# A nanobody interface with a nuclear transport factor 2 family protein

The starting design is a 121-residue nanobody (VHH) that lays all three complementarity-determining regions (CDRs) against its target, a nuclear transport factor 2 family protein from Brochothrix thermosphacta.

Target sequence: MTIQLPDSVRNYFQASNTYESDILLDCFVEDAIFDDIGTIYTGRVAIKNHLVQENNDLNTHTSILKGVKVKDDYLVTAKVSGDFAGSPINFNFLFTTKNEKISKIKISLVD

Starting nanobody sequence: QVQLVESGGGLVQAGGSLRLSCAASGYTDSIPRMGWFRQAPGKEREGVAAMYVPSGVTLYADSVKGRFTISRDKGKNTVYLQMDSLKPEDTATYYCAAFTPDYGGNTYLHWGQGTQVTVSS

In silico complex, binder last:
């Protein structure tokens, strides 16, 4: 069951798929945290740099499968495809928002 | 400068096993993602296996699941690919790959020179 996601979260997925770095940067608060399966990136510039380079290197595409609200966070299950082992694969993206922007994303495998 | 050196390739009969290794140098911290790709003549390079550190998450291409196992030496930037039940279709040059972040968040993809695996019928 997919709920309406905040603009920042929807824009994150759209900008990730179009590789639009300025739009992607604007999705985050300045001191946002990105936890990429245990690798931590701090600050929206570092997060944008990581995402743009990884997405380009691996030709990634992300399709939302569902989104639910978990307490004050948004849990999005999405299928990610690209030039990597195991593609396509489902990941969970746990978004925390602050001031209508993303303050944290944690990515993990779907159990 | 990060350098990746593969070893362990060779000629093996179908049904046999090989173990590839990849040693990374020139990076002082733990490399958060390493993996194996392969490329057969006339084909695109494809991902075979990947490992995330420290989580220990592993990912595999469907064509090798259950036959190949990626592993890593504890505390080292050395990964292995155990290849069991090898098929002629596994014949390819196998490349080690590493993703290394810098402090600015840039993530660099590094490649080894490759090691040949040939599986005869």
């Amino acid at each position: 069951m997919t709920i309406q996601l905040p603009d920042s979260v929807r824009n994150y997925f759209q900008a990730s798929n179009t590789y639009e770095s300025d739009i992607l940067l604007d999705c985050f608060v300045e001191d946002a945290i990105f936890d990429d399966i245990g690798t931590i990136y701090t600050g929206r510039v570092a997060i944008k740099n990581h995402l743009v380079q990884e997405n380009n290197d691996l030709n990634t595409h992300t399709s939302i499968l569902k989104g639910v609200k978990v307490k004050d966070d948004y849990l999005v299950t999405a299928k990610v495809s690209g030039d990597f082992a195991g593609s396509p694969i489902n990941f969970n993206f746990l978004f925390t928002t602050k001031n209508e922007k993303i303050s944290k994303i944690k990515i993990s495998l779907v159990d | 400068q990060v350098q990746l050196v593969e070893s362990g390739g060779g000629l093996v009969q179908a049904g046999g096993s090989l173990r590839l290794s990849c040693a990374a140098s020139g990076y002082t911290d733990s490399i958060p993602r390493m993996g194996w790709f392969r490329q057969a003549p006339g084909k695109e390079r494809e991902g075979v296996a990947a490992m995330y550190v420290p989580s220990g998450v592993t990912l595999y291409a469907d064509s090798v699941k259950g036959r190949f196992t990626i592993s890593r030496d504890k505390g080292k930037n050395t990964v292995y690919l155990q290849m069991d039940s090898l098929k002629p279709e596994d014949t390819a040059t196998y490349y080690c790959a590493a993703f290394t972040p810098d402090y600015g968040g840039n993530t660099y993809l590094h490649w080894g020179q490759g090691t040949q695996v040939t599986v005869s019928s």

Residues are numbered sequentially along each chain, without an antibody numbering scheme. All structures and outcomes here are computed predictions, not laboratory measurements.

In CDR1, Pro32 rests on target Thr39, and Arg33 forms a salt bridge with target Glu54. In CDR2, Tyr52, Ser55 and Val57 surround Ile37 in a target loop, while Val57 and Leu59 cover Leu109 on a target strand. In CDR3, Phe99 meets target Leu58 and Pro101 meets target Tyr41. The binder's Gly104, Gly105 and Thr107 hydrogen-bond to a helical stretch of the target carrying Asn49, His50 and Gln53.

Each candidate is made from, and compared with, the best design so far, called the reference.

## The CDR1 salt bridge and the CDR2 face

In the presence of Arg33His+Phe99Leu, predicted binding is diminished. His33 only grazes target Glu54, and Leu99 contacts target His50 instead of Leu58. The framework gains contacts with target Leu58 and Asp83, but also brings its own Glu44 near that like-charged aspartate. Binder Val57 loses target Leu109, and Thr107 loses its hydrogen bond to target His50. The missing salt bridge is a plausible cost, though neither mutation is isolated.

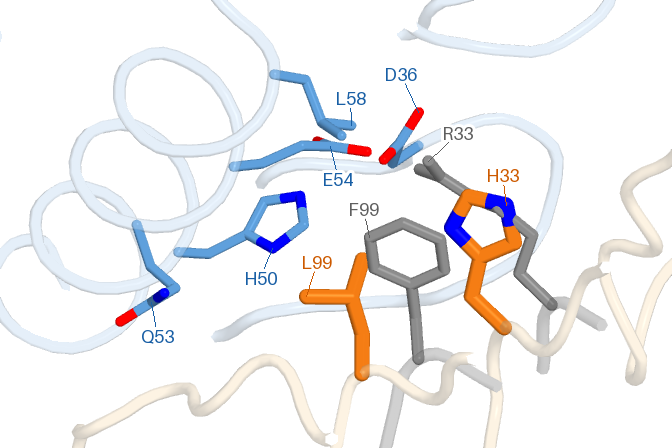
Arg33His+Phe99Leu near target His50, Glu54 and Leu58, with old side chains gray, new ones orange and target residues blue. Throughout, dashed lines are the polar contacts of just the one model drawn; some don't hold up in repeat predictions, and the text doesn't count them.

Comparing Tyr52Arg+Asn106Asp with the reference gives the reference a large predicted advantage. Tyr52 originally lies against target Ile37, and Asn106 in CDR3 against target Gln53. Both neutral side chains become charged, but the candidate cannot be placed reliably on the target, so its new contacts are unknown.

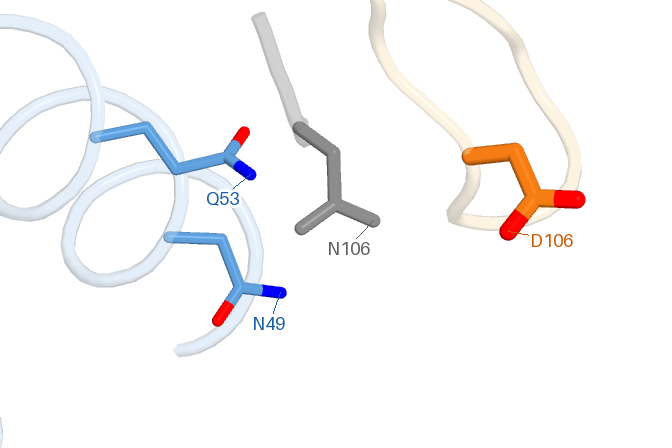
Asn106Asp, superimposed on the reference pose, near target Asn49 and Gln53.

Next to the reference, the Arg33Val variant is predicted to bind far worse, and no dependable binding geometry emerges. Valine has neither the reach nor the charge to pair with target Glu54. Since histidine also gives up that pairing, the salt bridge probably helps anchor the nanobody.

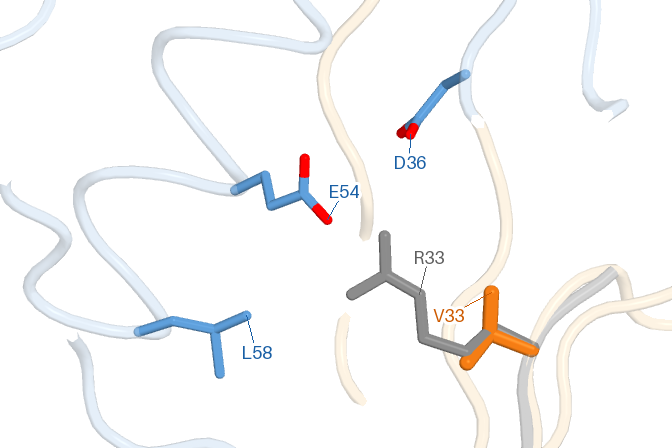
Arg33Val, superimposed on the reference pose, near target Asp36, Glu54 and Leu58.

Applied to this binder, Ala50Arg is predicted to be strongly detrimental. Ala50, in CDR2, makes only glancing contact with target Ala85, and the arginine variant finds no convincing fit. A likely reading is that the site has little room for a long, charged side chain: light contact need not mean free space.

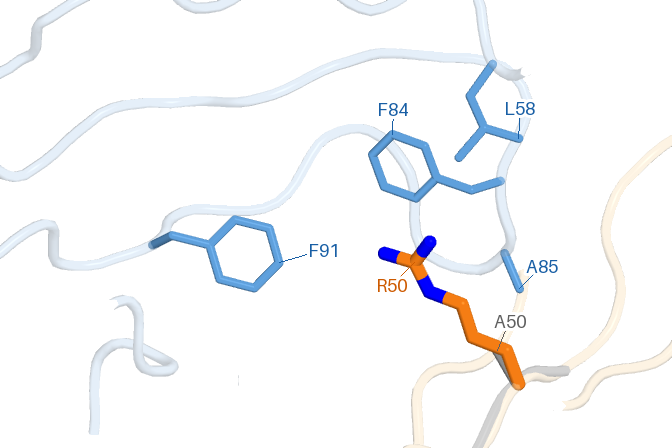
Ala50Arg, superimposed on the reference pose, near target Leu58, Phe84, Ala85 and Phe91.

## CDR3 along the helical surface, and the edges of CDR2

Modelling Val53Thr+Gly105Met suggests essentially unchanged binding, so the starting design remains the reference. In CDR2, threonine brushes target Thr39 just as the similarly shaped valine does. Met105 skims target Asn49 and lacks glycine's backbone hydrogen bond to target His50, while Pro101 leaves target Tyr41. New framework contacts may compensate: Phe37 meets target Leu58, and Gly47 bonds to the backbone of target Asp83.

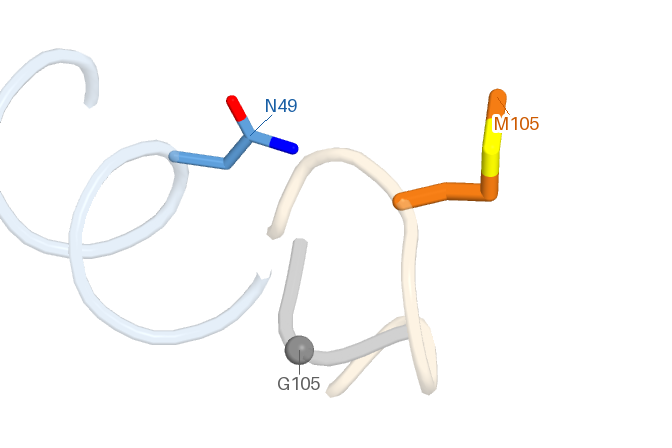
Gly105Met near target Asn49, with the earlier binder superimposed on the new pose.

Against the target, the Leu59Tyr+Gly105Ser form is predicted to perform far worse than the reference. Its placement is uncertain, so the fates of Leu59's contact with target Leu109 and Gly105's bond to target His50 cannot be followed. Both side chains grow, and either could be responsible.

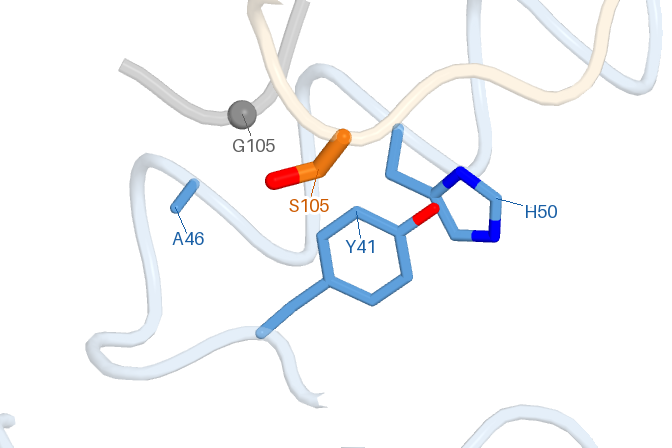
Gly105Ser near target Tyr41, Ala46 and His50.

With Gly105Leu alone, predicted binding is greatly diminished, and the complex has no well-defined arrangement. Glycine's small size and flexibility may help the backbone approach target His50. Bulk cannot be the whole explanation, however, because methionine is tolerated here alongside Val53Thr.

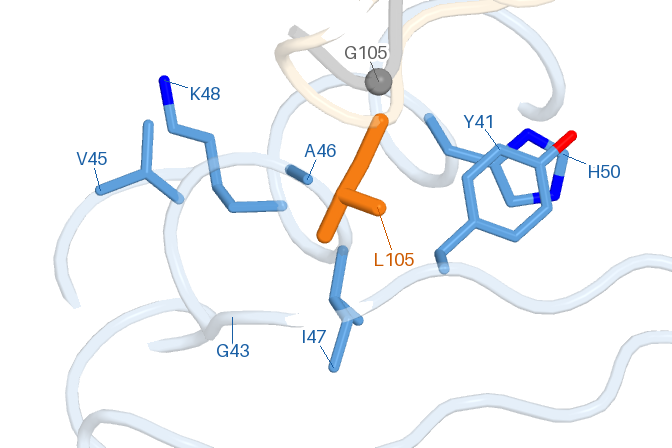
Gly105Leu, superimposed on the reference pose, near target Tyr41, Ala46 and His50.

Between Pro54Ala+Phe99His and the reference, the predicted advantage goes to the variant, which becomes the new reference. Position 54, in CDR2, stays at the fringe of target Gly38. His99 trades phenylalanine's contact with target Leu58 for a faint one with target Glu54. Binder Pro101 loses target Tyr41, and Thr107 loses its hydrogen bond to target His50. These contacts do not explain the gain, and neither mutation can be credited alone.

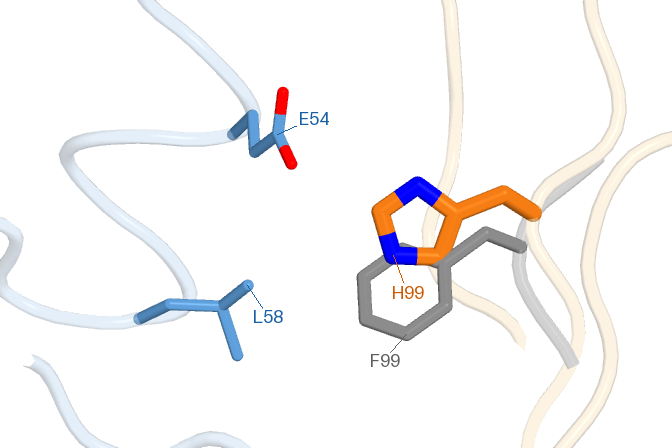
Phe99His near target Glu54 and Leu58.

## Contacts around target Ile37 and Thr39

Beside this reference, the Pro32Arg+Gly105Lys variant is expected to bind far worse. Where proline simply rests on target Thr39, Arg32 adds salt bridges to target Asp36 and Glu54, a hydrogen bond to the Asp36 backbone and contact with target His50. Lys105 makes no lasting contact, whereas Gly105 in this reference lightly touches target Asn49. Either mutation may carry the cost, but a richer set of contacts clearly does not guarantee a better prediction.

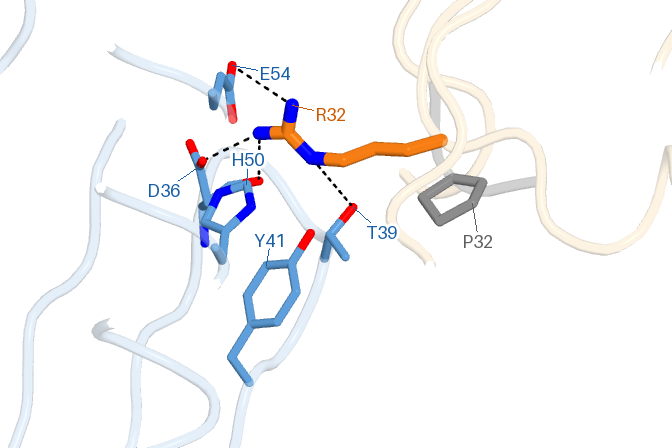
Pro32Arg near target Asp36, Thr39, His50 and Glu54.

Introduced into the reference, Tyr52Met is predicted to be detrimental to binding. Methionine still lies against target Ile37, so hydrophobic contact alone seems insufficient. The broad, rigid tyrosine ring may cover the isoleucine better than a flexible chain does.

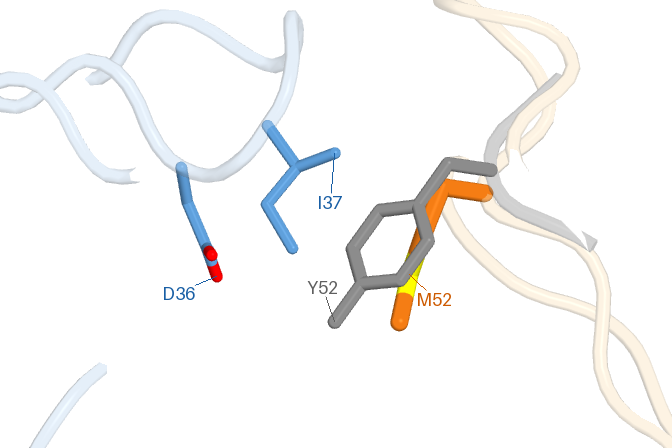
Tyr52Met near target Asp36 and Ile37.

Modelling Tyr52Arg suggests much poorer binding, with no reliable placement on the target. A charged group is probably a poor replacement for a ring beside the nonpolar target Ile37. This mutation could therefore account for the earlier Tyr52Arg+Asn106Asp result, leaving the effect of Asn106Asp unknown.

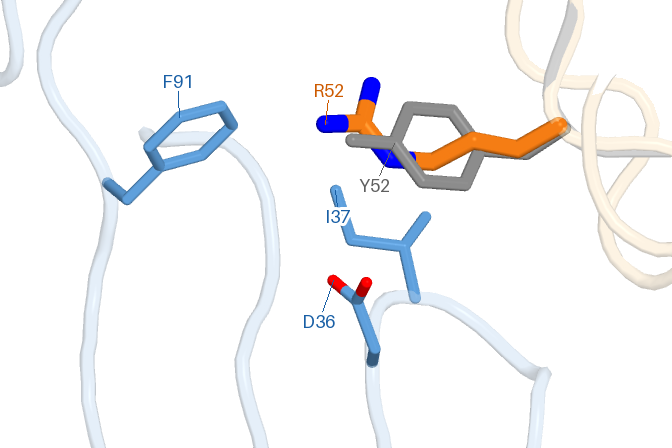
Tyr52Arg, superimposed on the reference pose, near target Asp36, Ile37 and Phe91.

Against the target, the Pro32Leu form is predicted to perform worse than the reference. Leucine keeps the contact with target Thr39 and extends to target Tyr41, but binder Ser55 no longer sits snugly against target Ile37. The longer reach in CDR1 may come at the expense of CDR2's fit.

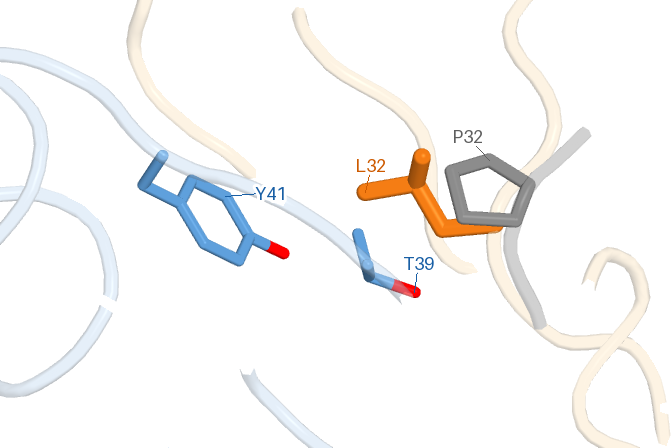
Pro32Leu near target Thr39 and Tyr41.

In the presence of Pro32Val, predicted binding is enhanced, and this candidate becomes the reference. Valine rests on target Thr39 as proline does. The gains appear in CDR3, where hydrogen bonds seen in the starting design return: Gly104 to target Asn49, and Gly105 and Thr107 to target His50. Valine may thus act indirectly, letting the neighbouring loop settle against the helical surface.

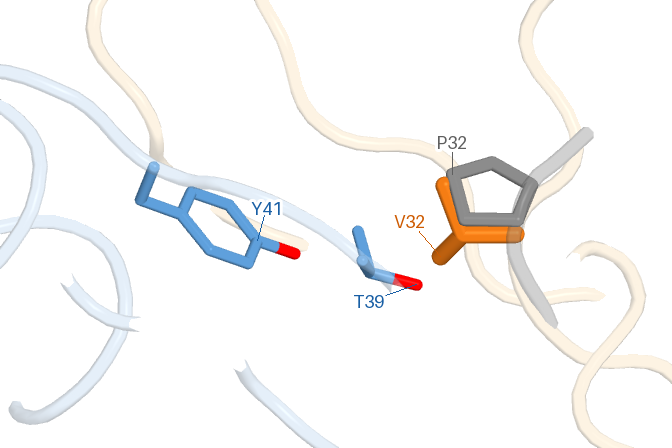
Pro32Val near target Thr39 and Tyr41.

## Polar contacts of CDR1 and CDR3, and the CDR2 hydrophobic patch

Setting Tyr52Gln+Gly104Leu against the reference gives the reference a large predicted advantage. The candidate has no trustworthy bound arrangement. It removes the ring beside target Ile37 and adds bulk to a residue whose backbone bonds to target Asn49. The result fits the other Tyr52 replacements, so it says little about Gly104Leu itself.

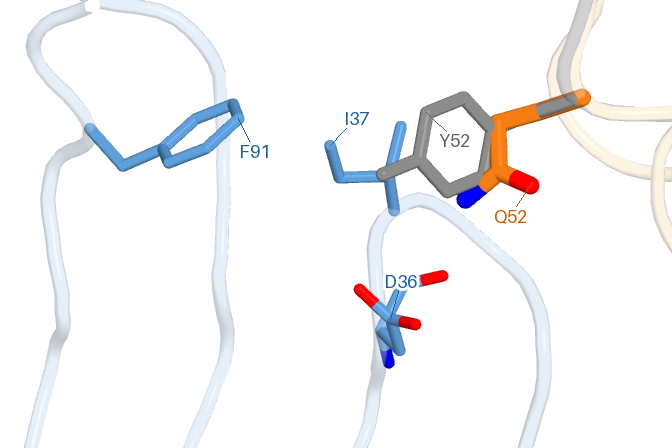
Tyr52Gln, superimposed on the reference pose, near target Asp36, Ile37 and Phe91.

Next to the reference, the Asn106Gln variant is predicted to bind about equally well, and it is not carried forward. Asparagine lies against target Asn49 and Gln53, whereas the longer glutamine engages only Gln53 and hydrogen-bonds to it. The gain and loss appear to cancel.

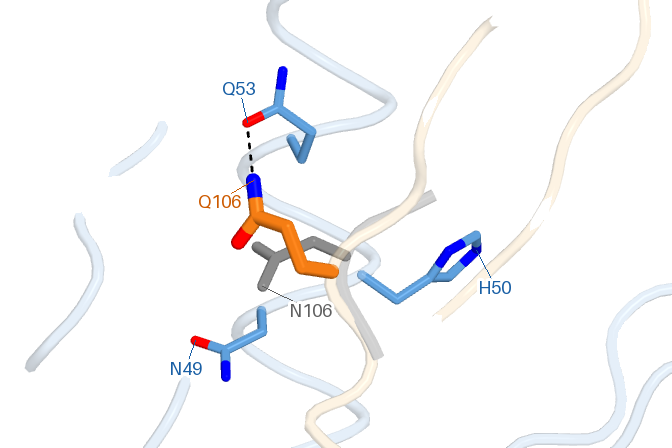
Asn106Gln near target Asn49, His50 and Gln53.

Applied to the reference, Val32His is predicted to be roughly neutral, so valine stays. Histidine keeps the contact with target Thr39 and hydrogen-bonds to target Asp36, Thr39 and Glu54, while binder Leu109 gains contact with target Asp57. However, Arg33 loses a salt bridge that it makes with target Asp36 in this reference. The adjacent binder residues may be competing for the same acidic partner.

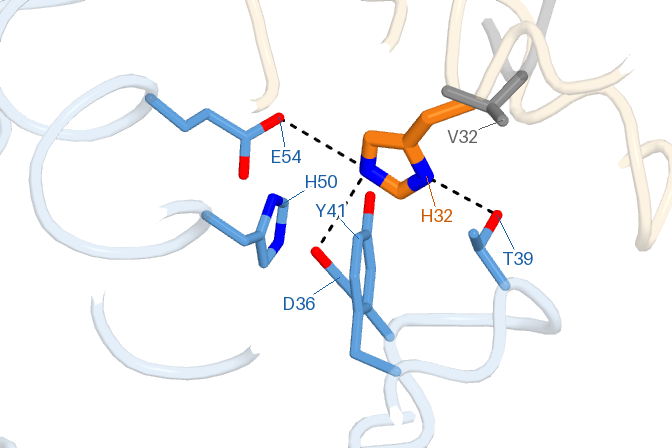
Val32His near target Asp36, Thr39 and Glu54.

Modelling Leu59Asn suggests much poorer binding and leaves the nanobody's position unresolved. Asparagine is close to leucine in size but offers a polar amide to target Leu109. This points to hydrophobic character as the important property at binder position 59, though the earlier tyrosine-containing candidate leaves open a role for shape.

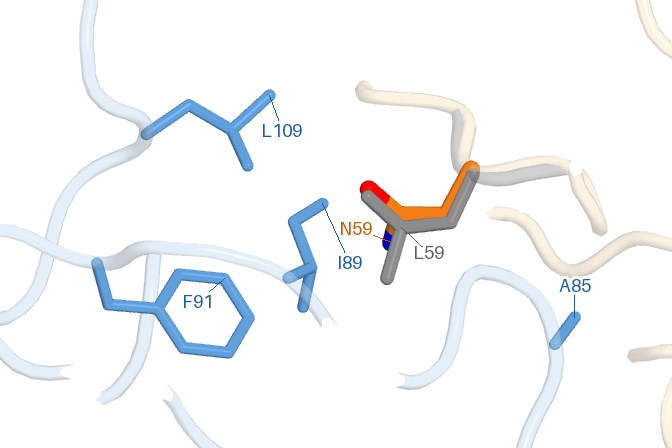
Leu59Asn, superimposed on the reference pose, near target Ile89, Phe91 and Leu109.

Against the target, the Val57Pro form is predicted to perform far worse than the reference, with no credible complex to inspect. Valine spans target Ile37 and Leu109. Proline is also nonpolar, but it restricts the backbone and removes an amide hydrogen, which may distort CDR2.

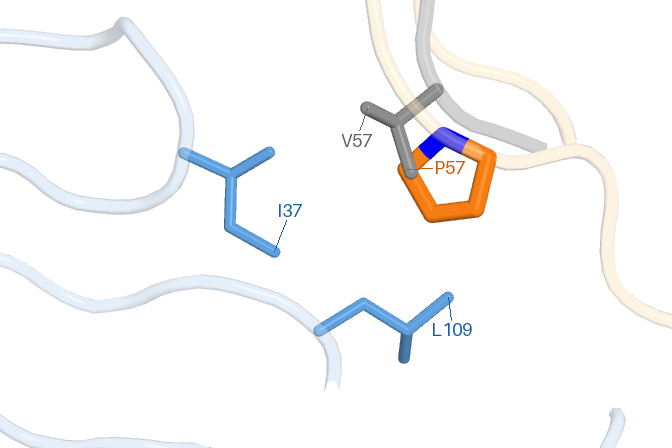
Val57Pro near target Ile37 and Leu109.

With Pro101Ser, predicted binding is enhanced, and the mutation is kept. Proline in this reference lies against target Tyr41; serine preserves that contact and adds a hydrogen bond to it. Further along CDR3, Asn106 leaves target Asn49 and hydrogen-bonds to target Gln53. Thr107 settles against target His50 and bonds to Gln53 through its own backbone. The new hydroxyl and a freer backbone plausibly both help the loop fit.

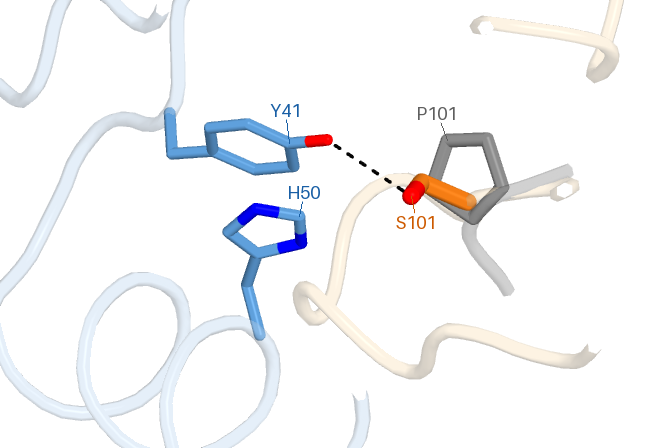
Pro101Ser near target Tyr41 and His50.

## The whole interface

The best design overall carries Pro32Val+Pro54Ala+Phe99His+Pro101Ser. It is predicted to bind far better than the starting design, and its interface is modelled with confidence. In this complex, binder His99 hydrogen-bonds to target Asp57 and lies against target Leu58.

Final nanobody sequence: QVQLVESGGGLVQAGGSLRLSCAASGYTDSIVRMGWFRQAPGKEREGVAAMYVASGVTLYADSVKGRFTISRDKGKNTVYLQMDSLKPEDTATYYCAAHTSDYGGNTYLHWGQGTQVTVSS

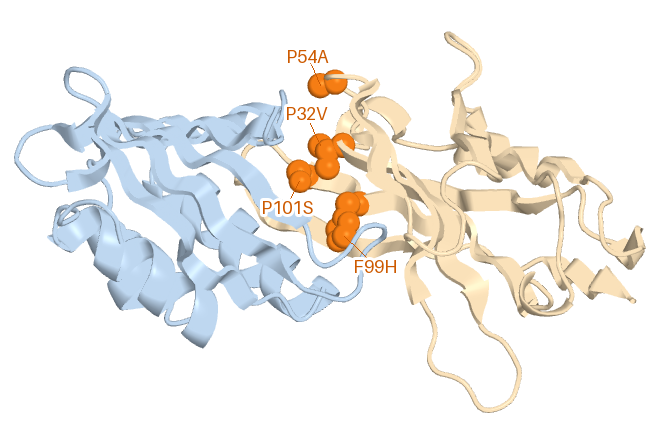
The final complex, with the target pale blue, the binder pale orange and the side chains that differ from the start as orange spheres.

The predictions favor a binder that covers target Ile37 and Leu109 with a largely hydrophobic CDR2: aromatic Tyr52 and aliphatic Val57 and Leu59, with Ser55 bonding to the target backbone. In CDR1 they favor a long, positive Arg33 opposite target Glu54, and valine at position 32 against target Thr39, with histidine doing about as well.

In CDR3 the preference is for hydrogen bonding. A small hydroxyl side chain at position 101 suits target Tyr41, while Gly104, Gly105, an amide at 106 and Thr107 follow target Asn49, His50 and Gln53. Binder His99 and Ala54 are supported only as a pair.

The predictions argue against replacing the binder's Arg33 or Tyr52, and against arginine at 50, proline at 57, asparagine at 59 or leucine at 32. Side chains at 105 are risky, although not always harmful. Added contacts are most promising when they leave the hydrophobic patch, the salt bridge and the CDR3 hydrogen bonds in place.